# Side-chain changes in a minibinder against a FadR/GntR regulator

The target was a FadR/GntR family transcriptional regulator from Rhodoligotrophos.

Target sequence: MIEGLRVKRLLADQIAEVLRREIVEGVRSPGSRLPTEQQLAEMFDVGRAAIREAISRLKQDGLVQSRQGLGAFVTETGISTAFRIEPARLDRRELALMFEFRRPLEVDAAGLAAAHRTKAQIGRLREAKEQMAQAIEMGEDGTTADAFFHRCIAEASGNHYFIEFMSFLESSVRGAIMTARQNTAQFPGLGRMVEAEHETVYRSVEAGDVDGARAAMLTHLTNAASRLRLTRPAGPSAKRRKT

Starting minibinder, 67 residues: RATITAREFRLGDLRLVLYRTRYKDNLELFQLEVYDPDRPDVYTAFFFMRTPDGPRFLGVRRYPVPR

Co-folded model of the target and the binder:
């Protein structure tokens, strides 16, 4: 019973996100009618209760409005600035949440990479580090090289969940990171700072220094968030963790 | 019918639950729930869709933890 309620909630959450994306991206235009609850249940092969809940969430977001006896319709102005999300333009709050979550995952992946590294994995990591240096020398933003470096760390961790999740992060957030960097004030030596941070991570992983690799990655990601202005101005931290 | 698999693991102090849901016609969604002990009343859910070009981020939402 509790498990069945959780399944319905999970399906409703996921279906709402699919439909929300279609509305926001204009696949389902303002004023258009959604498929009926029965049609949606058939399309997703789920129970109608999950569909009703998904539609209820879209109504709460202001993206859909019911007309009694006629069905559910995409609002004419429901895609407001409050819910405007484009694939390459995550809002700053969403990017901050993604980065807040990214940090503990990638720190642990770096530790595991140091513990499980092979010569081949270190060779790929060195290649990724060198691609960053080349991008900086050629005046490029280095976003692709950065993504490659982090993917190599996930691969060296030996944990297929990290590998799969980092693939999701890379493909999903790269455009938003590029946009945030274009909107942030530049300061001299940014590329050299990133290159030095990657070098520290690389050397710790190569040496099999688990604690050093974790610390280097934490520093790198903390600095990266600061450079993107994703961290809020903070008072004194009450506590710091070394995990 | 839609099939759901779940994997739970820990990452530092965080508890992570990854759901994989396969829908009709090979539509596959991932939902990653992140439970932070420093914020025990909420969890953060990340949603992805599998596409031929790789995973595509759908959204992120914060929810209250069910009682």
């Amino acid at each position: 019973m509790i498990e069945g309620l959780r399944v319905k909630r999970l399906l409703a959450d996921q279906i709402a996100e699919v439909l929300r994306r279609e509305i926001v991206e204009g696949v389902r235009s303002p004023g258009s009618r959604l498929p009926t609850e029965q049609q949606l249940a058939e399309m997703f092969d789920v129970g109608r209760a999950a569909i009703r809940e998904a539609i209820s969430r879209l109504k709460q977001d202001g993206l859909v409005q019911s007309r009694q006896g006629l069905g559910a319709f995409v609002t004419e102005t429901g895609i407001s600035t409050a819910f405007r999300i484009e694939p390459a333009r995550l809002d700053r709050r969403e990017l901050a949440l993604m980065f807040e979550f990214r940090r503990p995952l990638e720190v642990d992946a770096a530790g595991l990479a140091a513990a499980h590294r092979t010569k081949a994995q270190i060779g790929r990591l060195r290649e990724a580090k060198e691609q960053m240096a080349q991008a900086i020398e050629m005046g490029e933003d280095g976003t692709t090289a950065d993504a490659f470096f982090h993917r190599c760390i996930a691969e060296a961790s030996g944990n297929h969940y990290f590998i799969e999740f980092m693939s999701f992060l890379e493909s999903s957030v790269r455009g938003a990171i590029m946009t945030a960097r274009q909107n942030t004030a530049q300061f001299p030596g940014l590329g050299r700072m990133v290159e030095a941070e990657h070098e520290t991570v690389y050397r710790s992983v190569e040496a099999g220094d688990v604690d050093g690799a974790r610390a280097a990655m934490l520093t790198h990601l903390t600095n990266a968030a600061s450079r993107l202005r994703l961290t809020r101005p903070a008072g004194p931290s009450a506590k710091r963790r070394k995990t | 019918r839609a099939t759901i698999t779940a994997r739970e693991f820990r990452l530092g102090d965080l508890r992570l639950v990854l759901y994989r849901t396969r829908y009709k016609d090979n539509l596959e969604l991932f939902q990653l729930e992140v439970y932070d002990p420093d914020r025990p009343d909420v969890y953060t859910a990340f949603f992805f869709m599998r596409t031929p070009d790789g995973p595509r981020f759908l959204g992120v939402r914060r929810y209250p933890v069910p009682r």

All structures and outcomes described here were computed, and none was tested by experiment.

The binder had five strands and lay against a largely helical surface. Binder Y19, Y23 and F47 met the target's N-terminal region, with Y23 resting among target L11, I15, F44 and V46. Binder L32, F46 and F48 reached a second, hydrophobic region formed by target M98, F101, F165 and F168. Salt bridges joined binder R50 to target E164 and binder R61 to target D61.

Each design changed the parent sequence, meaning the best binder up to that point.

## 1. I4F and Y43G

Predicted binding was far worse than for the parent sequence. Binder I4, on the first strand, had touched target V7 and L11, while binder Y43 had hydrogen-bonded to target R9. The variant could not be placed reliably. Phenylalanine may have crowded its site, or glycine may have loosened the fourth strand.

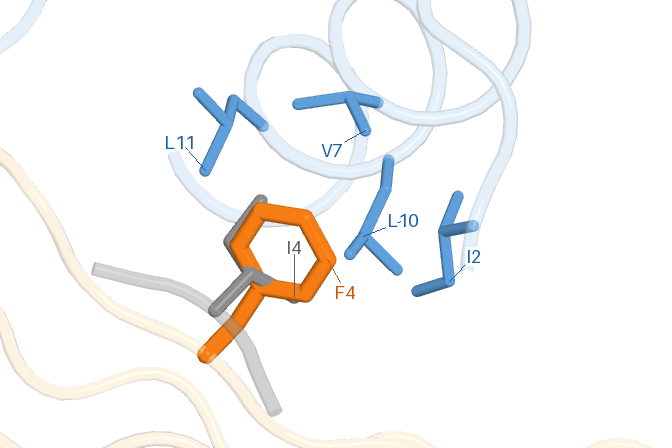
I4F beside target I2, V7, L10 and L11, with the old side chain gray, the new one orange and target residues blue. Throughout, dashed lines are the polar contacts of just the one model drawn; the description keeps to bonds found in a majority of the models.

## 2. L29Y and F57H

The modelled interaction weakened greatly, leaving no dependable pose. Binder L29 had rested against target Q14 and V18, and the backbone of binder F57 had bonded to target R21. Both replacements were more polar, and tyrosine was also bulkier, but their effects could not be separated.

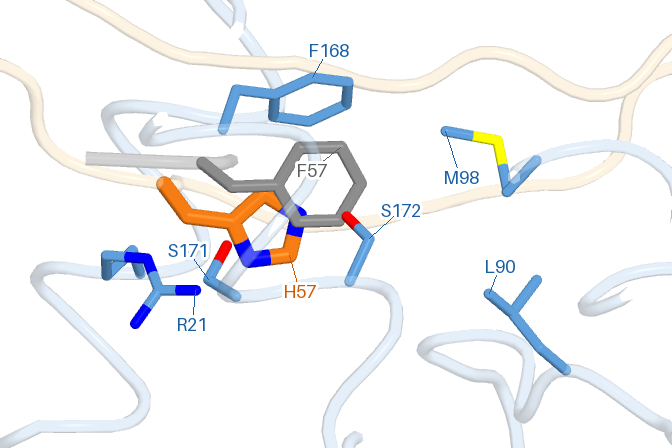
F57H with target R21, L90, M98, F168, S171 and S172.

## 3. Y23D and F30L

This pair appeared to hurt predicted binding badly. Binder Y23 had combined its hydrophobic contacts with a hydrogen bond to target Q14, and binder F30 had touched target F168. No trustworthy complex emerged. A short, charged aspartate would be expected to suit the nonpolar surroundings of position 23 poorly.

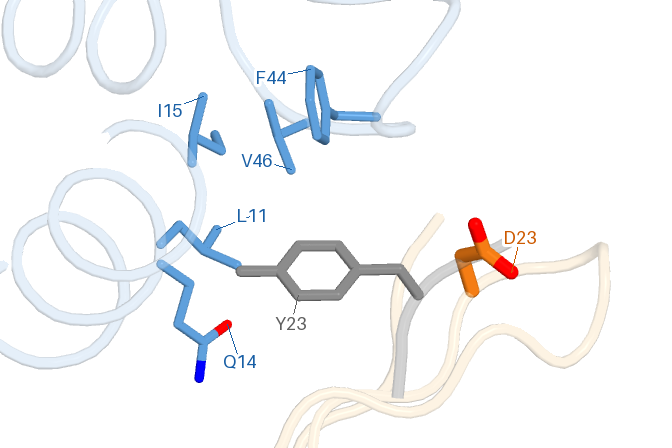
Y23D with target L11, Q14, I15, F44 and V46.

## 4. F9Y, L18V and K24Y

These changes reduced computed affinity. Binder F9 and L18 had only grazed target Y161, while binder K24 lay against target D45. Tyrosine removed a positive charge beside that acid, but the variant's placement was too uncertain to single out a cause.

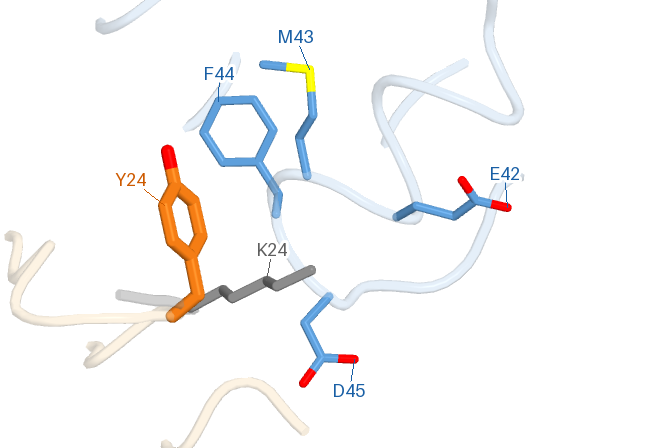
K24Y with target E42, M43, F44 and D45.

## 5. F46M and F47L

Binding was predicted to be much weaker, and no clear pose was found. These neighbours on the fourth strand had served different regions: binder F46 met target M98, and binder F47 lay along target D13, Q14 and E17. Removing both rings may have cost broad, rigid contact surfaces.

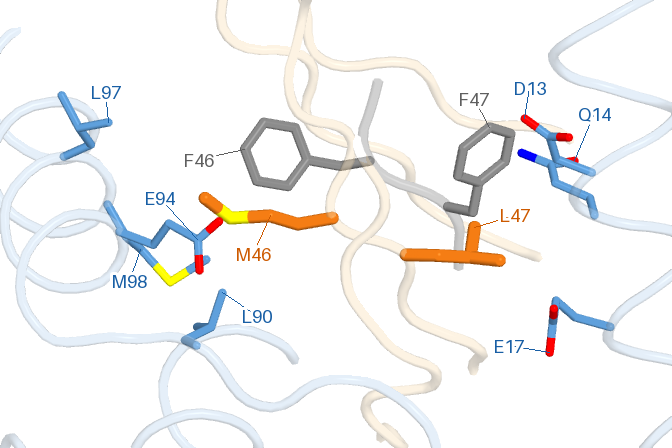
F47L and F46M with target D13, Q14, E17, L90, E94, L97 and M98.

## 6. F30L and R50Q

The pair left expected affinity about unchanged, and the parent sequence was kept. Binder L30 still reached target F168, suggesting that a ring was unnecessary there. Neutral Q50 lost the salt bridge to target E164, while a new one between binder R39 and target E100 may have compensated.

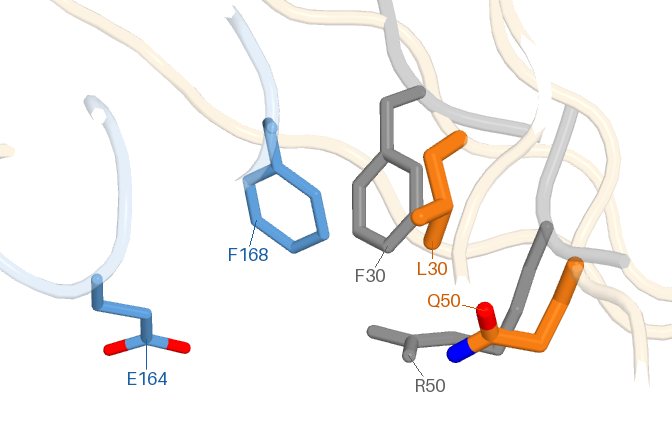
F30L and R50Q with target E164 and F168.

## 7. R7Y and Y63N

The prediction was worse than for the parent sequence. Binder Y7 touched target Y161 as arginine had, but N63 lost the tyrosine's light contact with target D13 and R57. Binder L58 also lost its backbone bond to target R21, and binder R61 left target E17 and approached the like-charged target R57. A disturbed fifth strand may explain the decline.

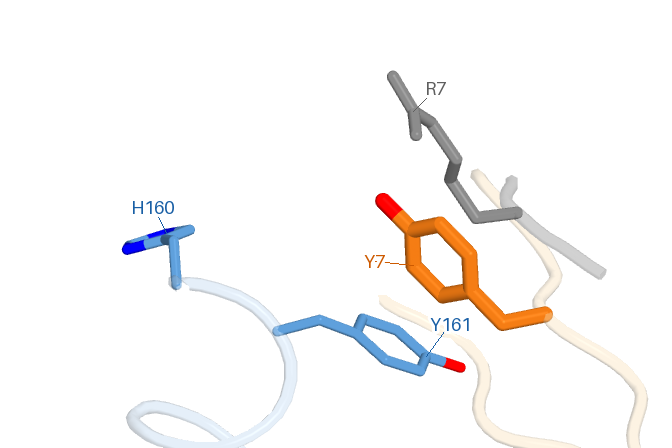
R7Y with target H160 and Y161.

## 8. A2P and F48W

Modelled binding improved, and this design became the parent sequence. Binder A2 had made a backbone hydrogen bond to target D45. Proline, which lacks an amide hydrogen, instead settled against target L11 and V46. Binder W48 kept the contacts with target F165 and F168 through a larger ring system. Added hydrophobic contact at either site could account for the gain.

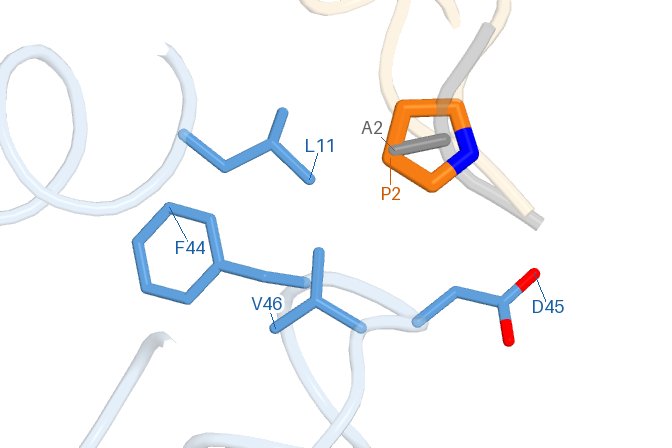
A2P with target L11, F44, D45 and V46.

## 9. A6E and L29V

Together these seemed to matter little for predicted binding, and were not retained. Binder A6 had no lasting contact, whereas E6 formed a salt bridge with target R6. The shorter V29 kept target Q14 but released target V18, which binder L58 picked up. The new charge pair brought no net benefit.

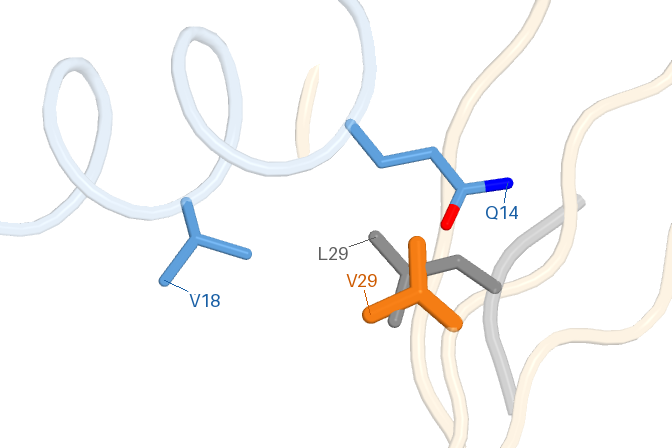
L29V with target Q14 and V18.

## 10. Y23F and G59S

This design lowered computed affinity. Binder F23 still touched target L11, I15 and F44, but lost target V46 and, lacking a hydroxyl, the bond to target Q14. Binder S59 bonded to target E17, which glycine had only brushed. The tyrosine's bond may have been worth more, although binder W48 also lost contact with target F168.

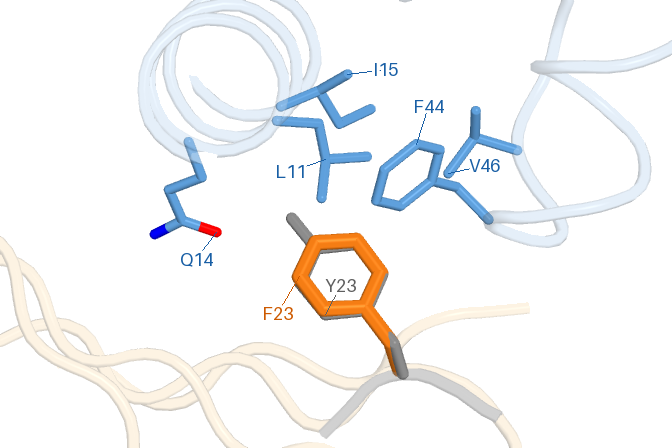
Y23F with target L11, Q14, I15, F44 and V46.

## 11. L58E and R61K

Predicted binding was much weaker. Binder E58 formed a salt bridge with target R21, replacing leucine's close contact and backbone bond with that residue. Binder K61 kept the bridge to target D61 but lost target E17, and remained near the positive target R20. Arginine's broad guanidinium group was probably better able to engage both acids.

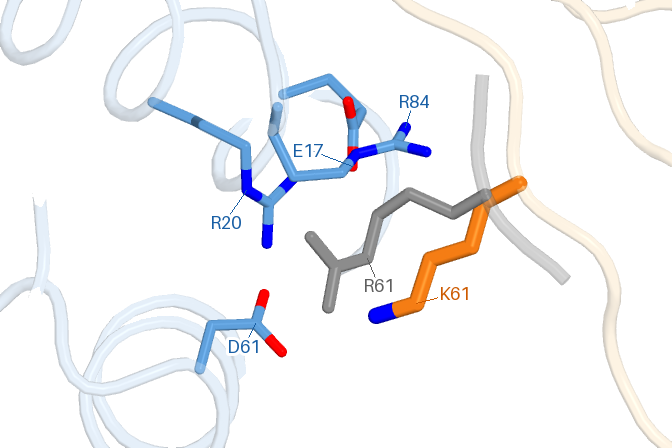
R61K with target E17, R20, D61 and R84.

## 12. Y19D and V34W

Expected affinity fell sharply, and the binder had no reliable placement. Binder Y19 had bonded to target R6 and covered target L10, while binder V34 had no consistent partner. Aspartate could complement the arginine's charge but would offer little to the leucine, and tryptophan may have needed more room than was available.

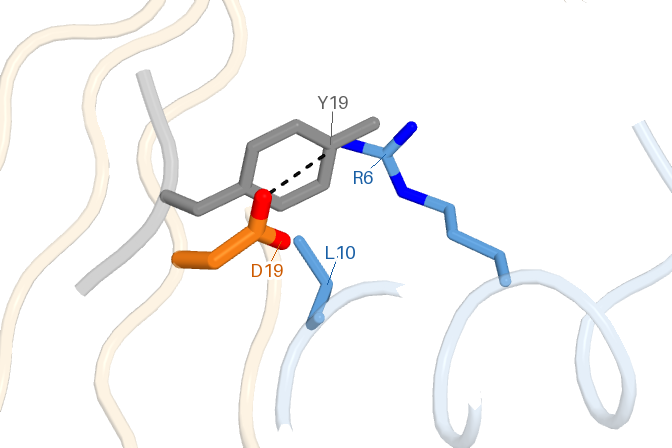
Y19D with target R6 and L10.

## 13. L11I and F57L

The computed result matched the parent sequence closely, so neither change was kept. Binder position 11 shifted from target P104 to target L105, D108 and F162. Position 57 exchanged target L90 and F168 for target M98. Both side chains stayed hydrophobic, which probably let them find substitute partners.

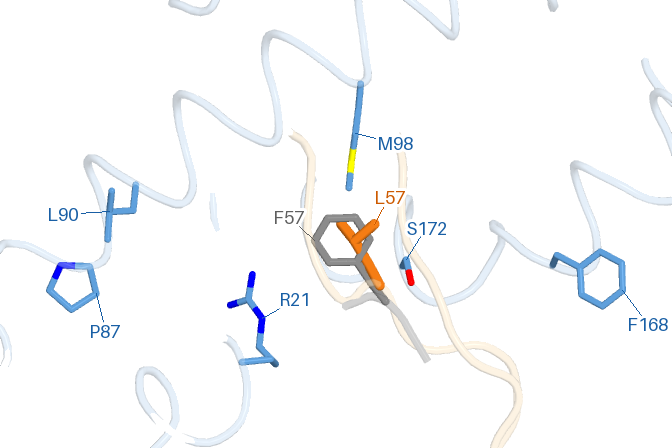
F57L with target R21, P87, L90, M98, F168 and S172.

## 14. L29V and F30L

Binding was modelled as stronger, and both changes passed into the parent sequence. Binder V29 again kept target Q14 and lost V18. Binder L30 reached target F168, where F30 in this parent had only skimmed target E164. Binder F9 and L16 gained target F165, and binder L11 gained target F162. Each change had appeared in a neutral design, so the benefit may have depended on their pairing or on the surrounding sequence.

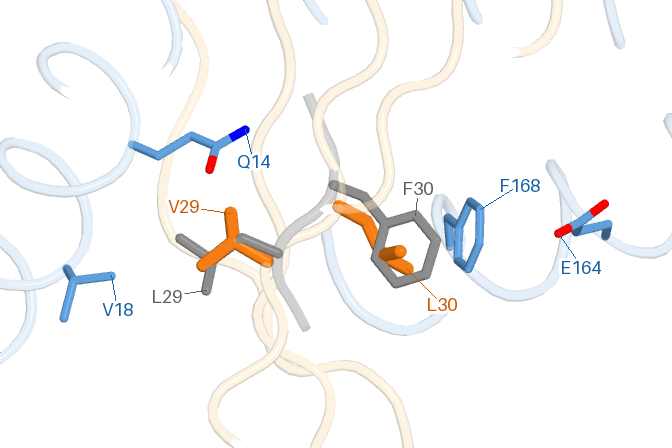
L29V and F30L with target Q14, V18, E164 and F168.

## 15. R1G, M49R and P55I

These changes appeared very harmful to predicted binding. Binder R1 had formed a salt bridge and a backbone bond with target D45. Binder P55 had touched target F168 and bonded through its backbone to target S171, while binder M49 had no regular contact. No convincing pose remained, so lost charge pairing, added charge and lost rigidity were all possible causes.

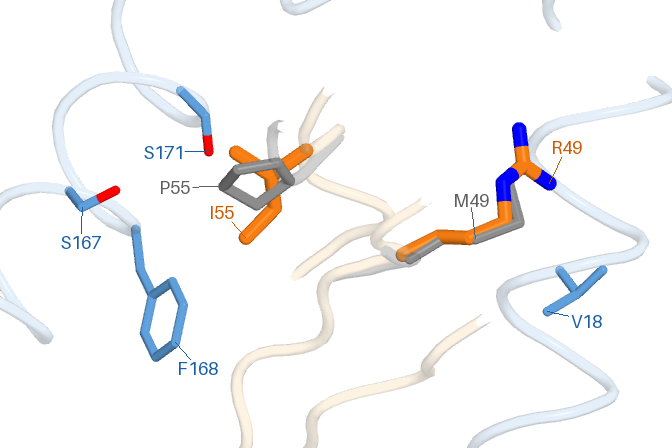
P55I and M49R, laid onto the earlier design's pose, with target V18, S167, F168 and S171.

## 16. L16M, L18M and L30V

This combination enhanced computed affinity and became the parent sequence. Binder position 16 moved from target F101 and F165 to L105, and position 18 from target F168 to Y161. The smaller V30 left target F168 and only grazed E164. Meanwhile, binder T44 gained target F101 and binder F46 gained target F165. Flexible methionines and a shorter neighbour may have let the sheet sit better, though no change was tested alone.

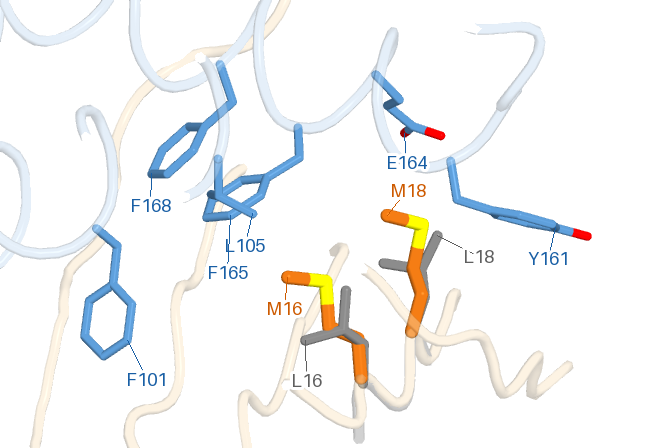
L18M and L16M with target F101, L105, Y161, E164, F165 and F168.

## 17. R1Y, R20Y and R62M

Predicted binding became much weaker. Binder Y1 kept the backbone bond to target D45 and added contact with target V46. Binder Y20 left target Y161 and replaced the salt bridge to target E164 with a hydrogen bond. Binder M62 touched target L97 but gave up the bridge to target E100. The new contacts apparently did not repay the lost charge pairing.

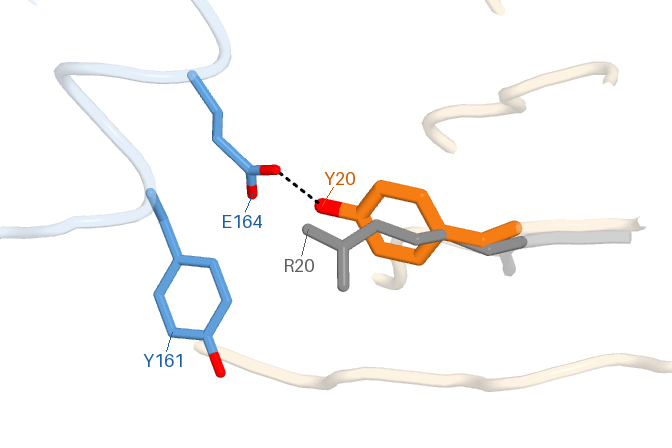
R20Y with target Y161 and E164.

## The resulting binder

Design 16 was the best overall, with a confidently modelled interface and far better predicted binding than the start. It carried A2P, L16M, L18M, L29V, F30V and F48W.

Final sequence: RPTITAREFRLGDLRMVMYRTRYKDNLEVVQLEVYDPDRPDVYTAFFWMRTPDGPRFLGVRRYPVPR

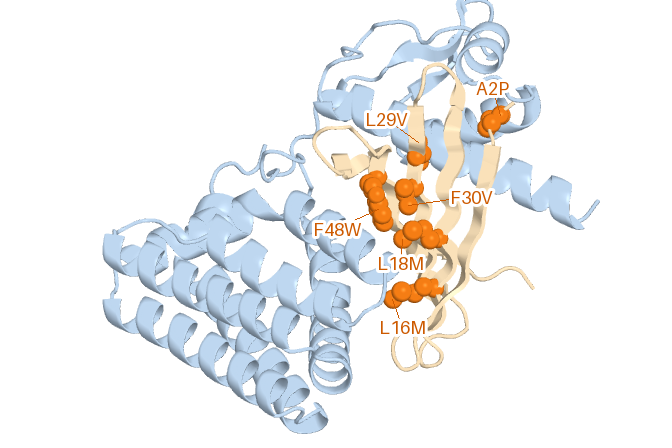
The final complex, with the target pale blue, the binder pale orange and the side chains that differ from the start as orange spheres.

## What the predictions favor

Because changes came in groups, preferences at single positions remain inferences. Against the target's N-terminal region, the predictions favor tyrosines at binder positions 19 and 23, each combining nonpolar contact with a hydrogen bond, to target R6 and Q14 respectively. Binder F47 covers the same helix, P2 fits against target L11 and V46, and L58 holds target V18 and R21.

Against target M98, F101, L105, Y161, F165 and F168, they favor hydrophobic side chains: aromatic F46 and W48, with flexible M16 and M18. Compact valines suit binder positions 29 and 30, while positions 11 and 57 tolerated a conservative hydrophobic exchange.

The target's acids favor arginine, with binder R20 facing target E164, R61 facing target E17 and D61, and R62 facing target E100. The predictions argue against stripping several of these arginines, placing acids at binder positions 19, 23 or 58, or removing both rings at 46 and 47. A new salt bridge or hydrogen bond did not by itself ensure better predicted binding.